Nanobody variants against cold shock-like protein CspD

The target is cold shock-like protein CspD: MEVGIVKWFNNAKGFGFITSDSYEGDIFAHFSVIEGEGYRSLKMGQKVHFEFTHGDKGASAVRIVPITE

The starting nanobody, numbered sequentially along its chain: QVQLVESGGGLVQAGGSLRLSCAASGRTSNILSMGWYRQAPGKQRELVAAIWVGGIIYYGDFVKGRFTISRGNAKNTVYLQMNSLSVEDTAVYYCAAIVLYPSRDGSDRYEVEDYWGQGTQVTVSS

Predicted structure:
Amino acid sequence: MEVGIVKWFNNAKGFGFITSDSYEGDIFAHFSVIEGEGYRSLKMGQKVHFEFTHGDKGASAVRIVPITE
Amino acid sequence: QVQLVESGGGLVQAGGSLRLSCAASGRTSNILSMGWYRQAPGKQRELVAAIWVGGIIYYGDFVKGRFTISRGNAKNTVYLQMNSLSVEDTAVYYCAAIVLYPSRDGSDRYEVEDYWGQGTQVTVSS
Repeated sequence: MEVGIVKWFNNAKGFGFITSDSYEGDIFAHFSVIEGEGYRSLKMGQKVHFEFTHGDKGASAVRIVPITE
Repeated sequence: QVQLVESGGGLVQAGGSLRLSCAASGRTSNILSMGWYRQAPGKQRELVAAIWVGGIIYYGDFVKGRFTISRGNAKNTVYLQMNSLSVEDTAVYYCAAIVLYPSRDGSDRYEVEDYWGQGTQVTVSS
């Protein structure tokens, strides 16, 4: 798993982007790949563990695990 | 800057099937999501299905495996295969796209725009 920082996340629409030192560019993040129970959301500046894949339209997270404290 | 054209709606008997199509044109390179919403008379518009970048697909809870969203290769076209239709599926179905633009104020922020088609009527008779 990589470590990243949430660049921004639109909670109403359920998506945003992550940045990471291990990848040049923004990584797409959809709420459905956030692990956890309840409302799945992220905040600007939040640290996460994540896995991603490359596609025709850039990098997309396939798993996101929020890092607490 | 994005135009969406739906087709495939119509009248169908309960238990039957329909396939909706939506083609996007214009500045389509920044489309993050394409999908369908529906609205029945007197009800709020609700999500049916959407495809996002990275291949993520999300369905509304009421779909329960009856509908399948897909897209054509190398084209900005999405399809909605609707099976096991019931009277409760009667609604206007709208194609929708979410598009990301660079902010017009010169910042490195993004603007999120929703685009909607004109809608196609699906009517399920008993």

All structures and effects described here come from computer predictions of the binding interface, not from measurements.

1. The first design puts G106P into CDR3 of the starting nanobody, and predicted affinity stays about the same. Neither glycine nor proline keeps a steady contact with the target, although the binder's Y110 now reaches target F17. Proline restricts the backbone, but stiffening this spot brings no evident benefit, and the mutation is not kept.

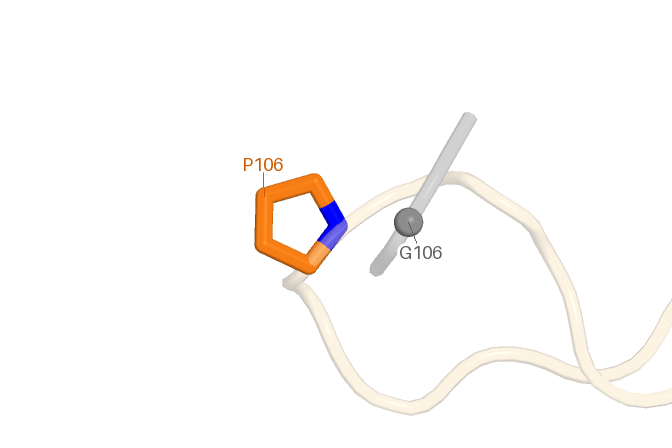
G106P, with the old binder laid onto the new pose and no target residue close enough to draw; close-ups show the old side chain in gray, the new in orange and target residues in blue. Each close-up shows one of several predicted models, with close polar atoms joined by dashes; the discussion ignores those that don't recur across predictions.

2. V53L, in CDR2, also leaves predicted affinity near that of the starting design. Valine rests against target F28 and K57, and leucine meets the same residues. The site appears to accept a longer hydrophobic side chain without rewarding it, so V53 stays.

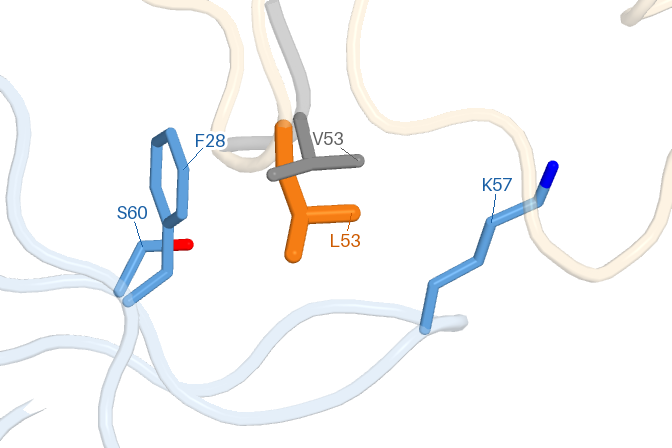
V53L beside target F28, K57 and S60.

3. With V53S at the same position, predicted affinity decreases. The variant cannot be placed reliably on the target, so its contacts are unknown. A small, polar serine is probably a poor substitute for valine against the ring of target F28 and the hydrocarbon stretch of K57. The starting sequence remains the best design so far.

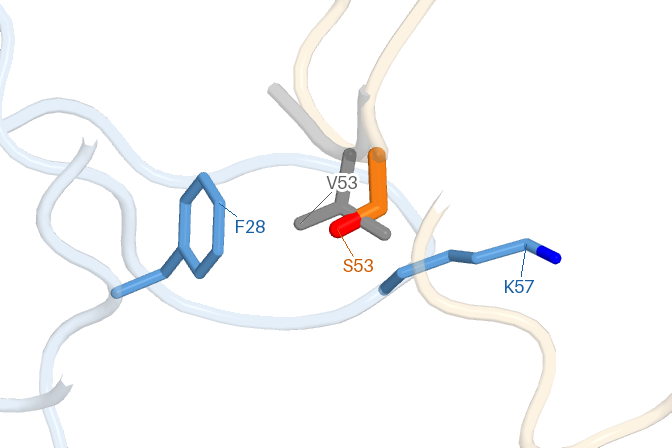
V53S laid onto the earlier design's pose, with target F28 and K57.

4. The neighboring CDR2 mutation G54H makes little difference to predicted affinity. Glycine only grazes target S60, whereas histidine lies against F28, K57, G58 and S60. There is evidently room for a ring, but extra contacts need not mean a gain: the cost of taking a polar imidazole out of water may offset the packing. Histidine is not adopted.

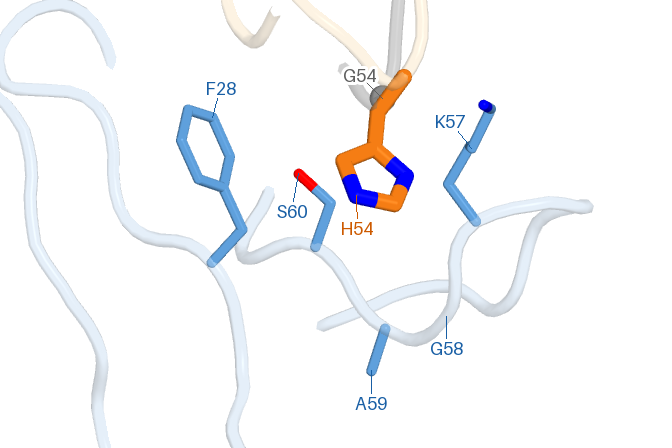
G54H among target F28, K57, G58, A59 and S60.

5. W52F, also in CDR2, lowers predicted affinity. Tryptophan sits against target F15, F28 and H30 and forms a hydrogen bond to H30. The phenylalanine variant yields no trustworthy pose. Its ring is smaller and has no polar group for that hydrogen bond, which is a plausible reason for the loss. W52 is retained.

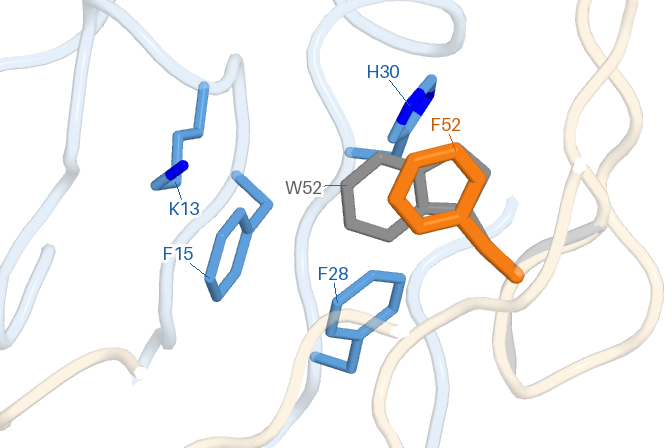
W52F laid onto the earlier design's pose, with target K13, F15, F28 and H30.

6. In CDR1, L32V leaves predicted affinity essentially unchanged. Leucine and valine both touch target F15, and the binder's I98 picks up a contact with target K13. The shorter aliphatic side chain seems sufficient to reach the aromatic ring but offers no advantage, so the starting design stands.

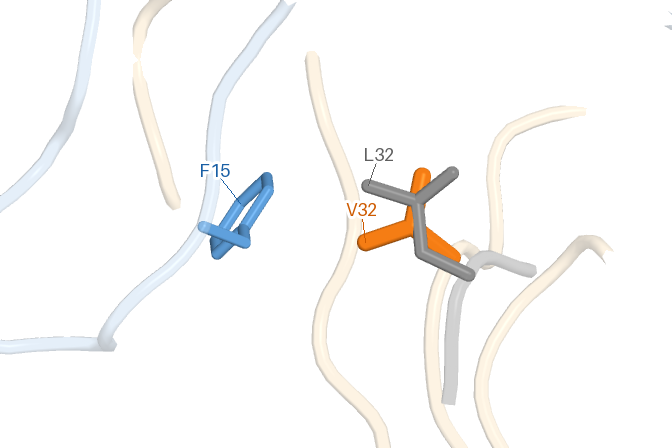
L32V next to target F15.

7. Predicted affinity decreases with the CDR2 mutation I56P. Isoleucine leans on target H30 and V33, while the proline variant's placement is too uncertain to assign contacts. Proline removes a backbone NH and constrains the chain, so it may distort the loop as well as give up isoleucine's packing. The mutation is dropped.

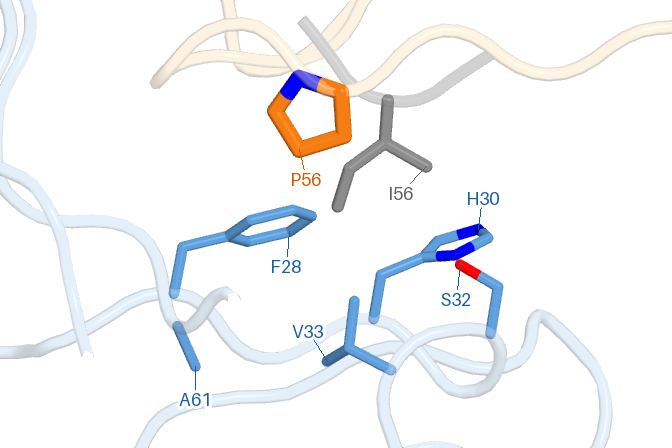
I56P with target F28, H30, S32, V33 and A61.

8. This design combines S33A in CDR1 with W52Y in CDR2, and predicted affinity holds level. Binder position 33 has no lasting target contact either way. Y52 loses target F15 but keeps F28, H30 and the hydrogen bond to H30. Meanwhile, the binder's L32 and I56 reach target F28, and its V53 backbone forms a hydrogen bond to target S60. A ring that preserves the bond to H30 may be tolerable, though the two mutations cannot be judged separately. Neither is carried forward.

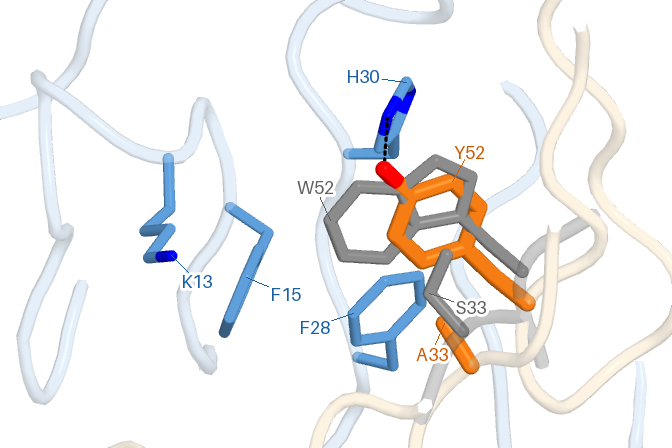
W52Y and S33A with target K13, F15, F28 and H30.

9. V112Y in CDR3 produces no clear change in predicted affinity. Tyrosine keeps valine's contacts with target K13 and F15 and adds packing and a hydrogen bond with N10. The binder's L32 also reaches target F28, but its L100 and Y110 both lose target W8. The gains and losses may cancel, and V112 stays.

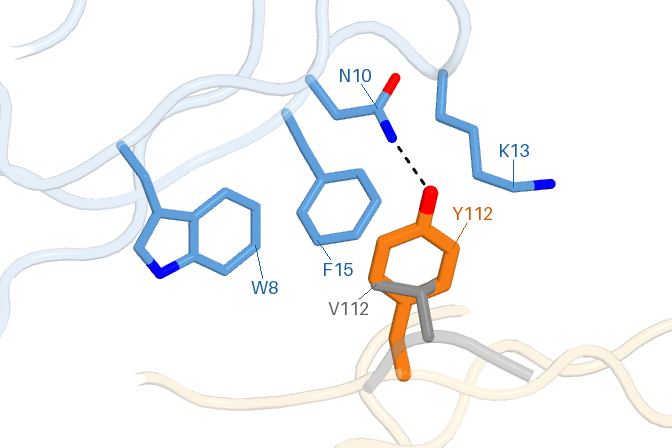
V112Y beside target W8, N10, K13 and F15.

10. When CDR3 carries I98R, predicted affinity falls. Isoleucine contacts target F15, and no dependable pose emerges for the arginine variant. A long, positively charged side chain probably suits this hydrophobic spot poorly, especially with the positive charge of target K13 nearby. The mutation is discarded.

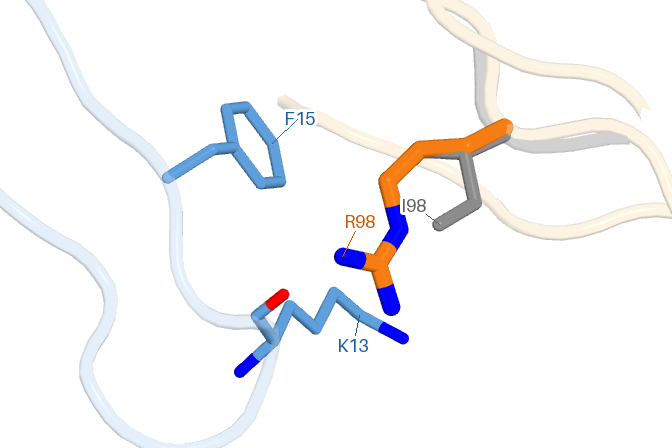
I98R laid onto the earlier design's pose, with target K13 and F15.

11. Predicted affinity is about the same after I31V in CDR1. Both side chains only brush target K57, and elsewhere the binder's Y58 gains a contact with target H30. Position 31 appears to lie at the rim of the interface, where one carbon matters little. The starting sequence is still the best design so far.

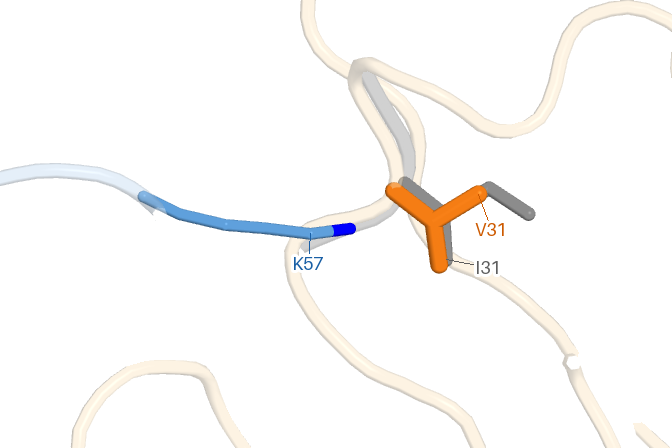
I31V near target K57.

12. Back in CDR2, V53Y leaves predicted affinity roughly where it was. Tyrosine keeps target F28 and K57, extends to G58 and S60, and forms hydrogen bonds to the backbone of K57 and G58. Elsewhere, binder L32 reaches target F28 and the backbone of binder D108 bonds to target K7, while binder L100 loses target W8. The richer contacts do not explain the flat result, and the mutation is not kept.

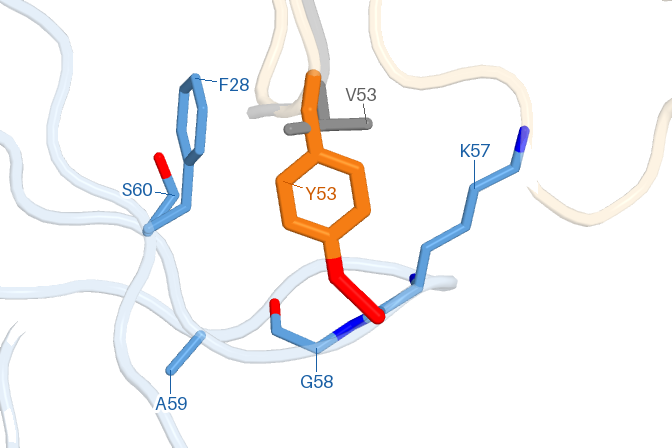
V53Y among target F28, K57, G58, A59 and S60.

13. G54F in CDR2 increases predicted affinity. Where glycine scarcely reaches target S60, phenylalanine lies against F28, K57, G58, A59 and S60. Binder I56 gains target F28 and binder I98 gains target K13, while binder V53 gives up target K57. Histidine occupies much the same space in design 4 without benefit, which suggests that the nonpolar character of the ring matters as well as its size. G54F is carried forward as the best design so far.

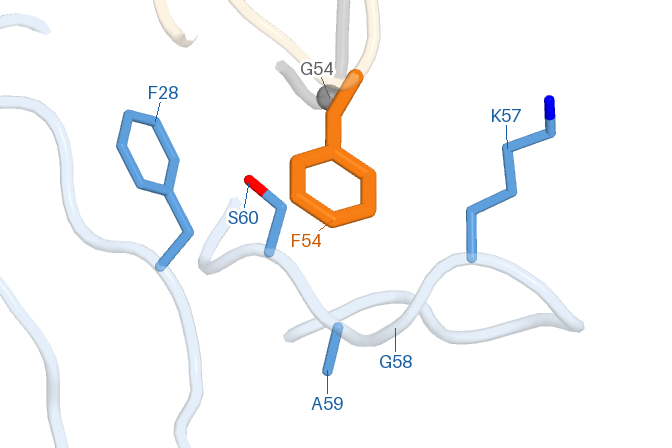
G54F among target F28, K57, G58, A59 and S60.

14. Adding I56W to the G54F design decreases predicted affinity sharply. In this background isoleucine fits against target F28 and H30, and the tryptophan variant has no reliable placement. The bulky indole may crowd a surface that the binder's W52 and F54 already share. Together with I56P, this suggests that a moderately sized aliphatic side chain suits the position, and I56 stays.

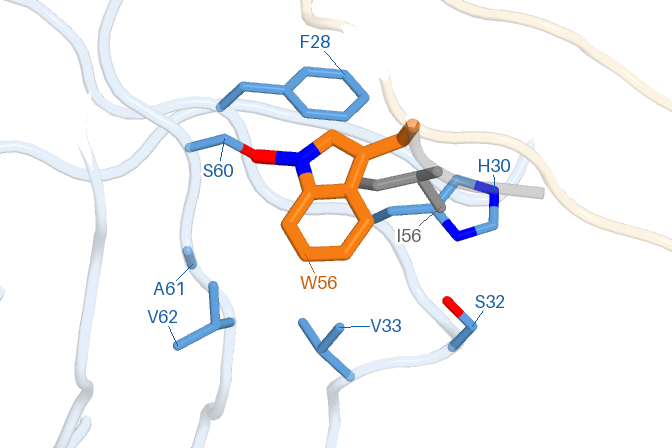
I56W with target F28, H30, S32, V33, S60, A61 and V62.

15. With Y58R, at the end of CDR2, predicted affinity drops below that of the G54F design. Tyrosine touches target H30, F31 and S32, and arginine keeps only H30 and F31. Binder I56 also loses target F28, while binder D108 gains packing against target K7. A charged, flexible side chain may sit less well beside the target's rings and unsettle its neighbor I56. The mutation is left behind.

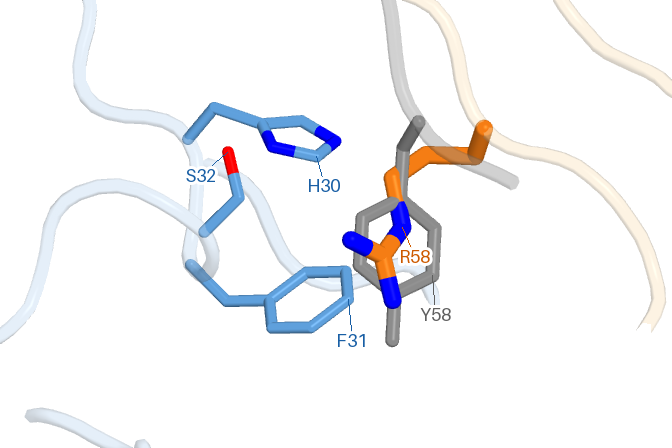
Y58R beside target H30, F31 and S32.

16. Y58I in CDR2 and R109P in CDR3 together raise predicted affinity. Of tyrosine's partners, I58 retains only target H30. R109 has no steady target contact, but P109 settles against target K7 and W8. Binder Y110 gains target F17 and binder V112 gains target W8, although binder I98 loses target K13 and F15, and binder D108 loses a salt bridge to target K7. Proline often packs well against tryptophan and may help seat CDR3, but neither mutation is tested alone, so the credit belongs to the pair. Both join G54F in the best design so far.

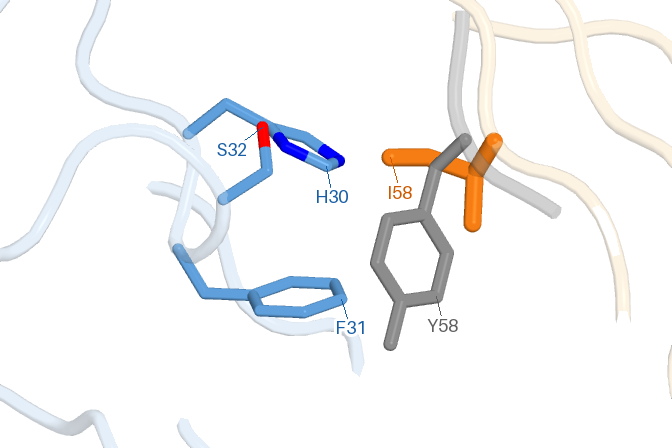
Y58I beside target H30, F31 and S32.

17. On that background, L32I in CDR1 brings an increase in predicted affinity. Leucine and isoleucine both contact target F15, so the contacts alone do not account for the gain. The two are isomers, and branching closer to the backbone may simply give a better fit. L32I is kept, making this the best design so far.

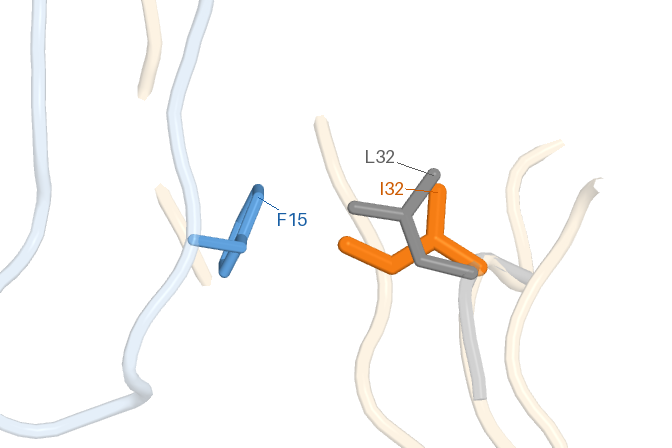
L32I next to target F15.

18. Pairing W52Y with F54Y in CDR2 causes a large decrease in predicted affinity. Y52 keeps target F28 and H30 but loses F15 and, unlike in design 8, the hydrogen bond to H30. Y54 keeps target F28, K57 and S60, trading G58 and A59 for F17. Binder V53 shifts from target F28 to K57, and binder I98 regains target F15. The missing hydrogen bond, the added hydroxyl at position 54, or both could be responsible. Neither mutation is kept.

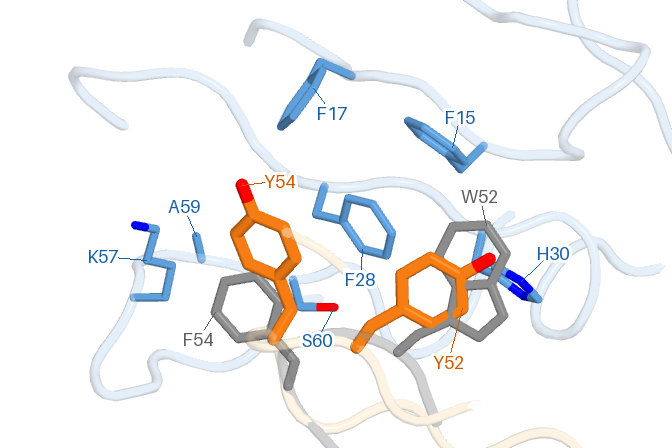
F54Y and W52Y with target F15, F17, F28, H30, K57, A59 and S60.

19. W52M in CDR2 comes with P109W in CDR3, and predicted affinity falls steeply. The variant cannot be positioned with confidence, so only the old contacts offer clues. Methionine has neither the ring that W52 sets against target F15, F28 and H30 nor its hydrogen-bond donor. Tryptophan is also far bulkier than the proline lying against target K7 and W8. Either change could do the damage, and both are discarded.

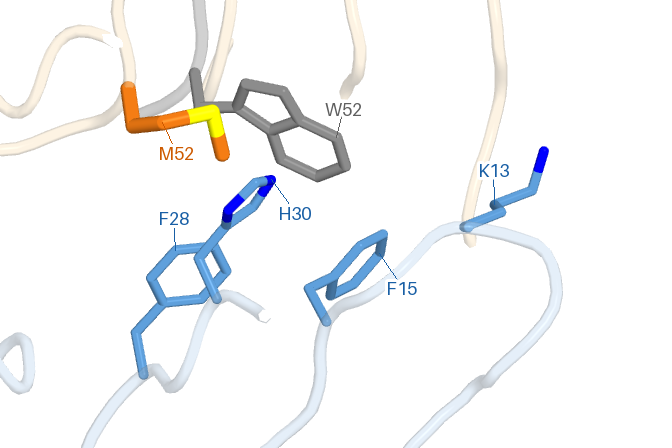
W52M with target K13, F15, F28 and H30.

The best design overall is design 17, which carries L32I, G54F, Y58I and R109P. Its predicted affinity is far higher than that of the starting nanobody, and its interface is modelled with confidence.

Its sequence is: QVQLVESGGGLVQAGGSLRLSCAASGRTSNIISMGWYRQAPGKQRELVAAIWVFGIIIYGDFVKGRFTISRGNAKNTVYLQMNSLSVEDTAVYYCAAIVLYPSRDGSDPYEVEDYWGQGTQVTVSS

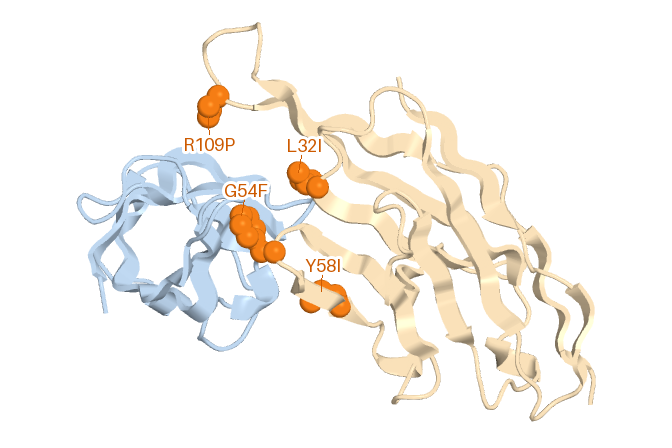
The whole final complex, with the target in pale blue, the binder in pale orange and the side chains that differ from the start as orange spheres.

Against CspD, the predictions favor a binder that covers the target's exposed rings, W8, F15, F17, F28 and H30, with well-fitted, mostly hydrophobic side chains. In CDR2, they favor tryptophan at position 52, which spans target F15, F28 and H30 and forms a hydrogen bond to H30. Position 54 does best with a nonpolar aromatic ring lying between target F28 and the stretch from K57 to S60. Around these, valine, leucine and tyrosine perform alike at position 53 in the starting background, and isoleucine suits position 56. In CDR1, isoleucine at position 32 is the preferred partner for target F15.

CDR3 covers the other end of the site. The binder's L100, Y110 and V112 supply aliphatic and aromatic surface across target W8, F15 and F17, and its P109, favored jointly with I58, rests on target K7 and W8. Polar contacts complete the modelled interface: binder Y110 forms a hydrogen bond to target D26, and the acidic binder D114 forms a salt bridge with target K13.

The predictions disfavor phenylalanine at binder position 52, serine at 53, proline or tryptophan at 56, and arginine at 58 or 98, as well as W52Y with F54Y and W52M with P109W. Extra contacts and hydrogen bonds do not raise predicted affinity by themselves, as G54H, V53Y and V112Y show. What the predictions appear to reward is nonpolar surface of a size and shape that matches this aromatic face.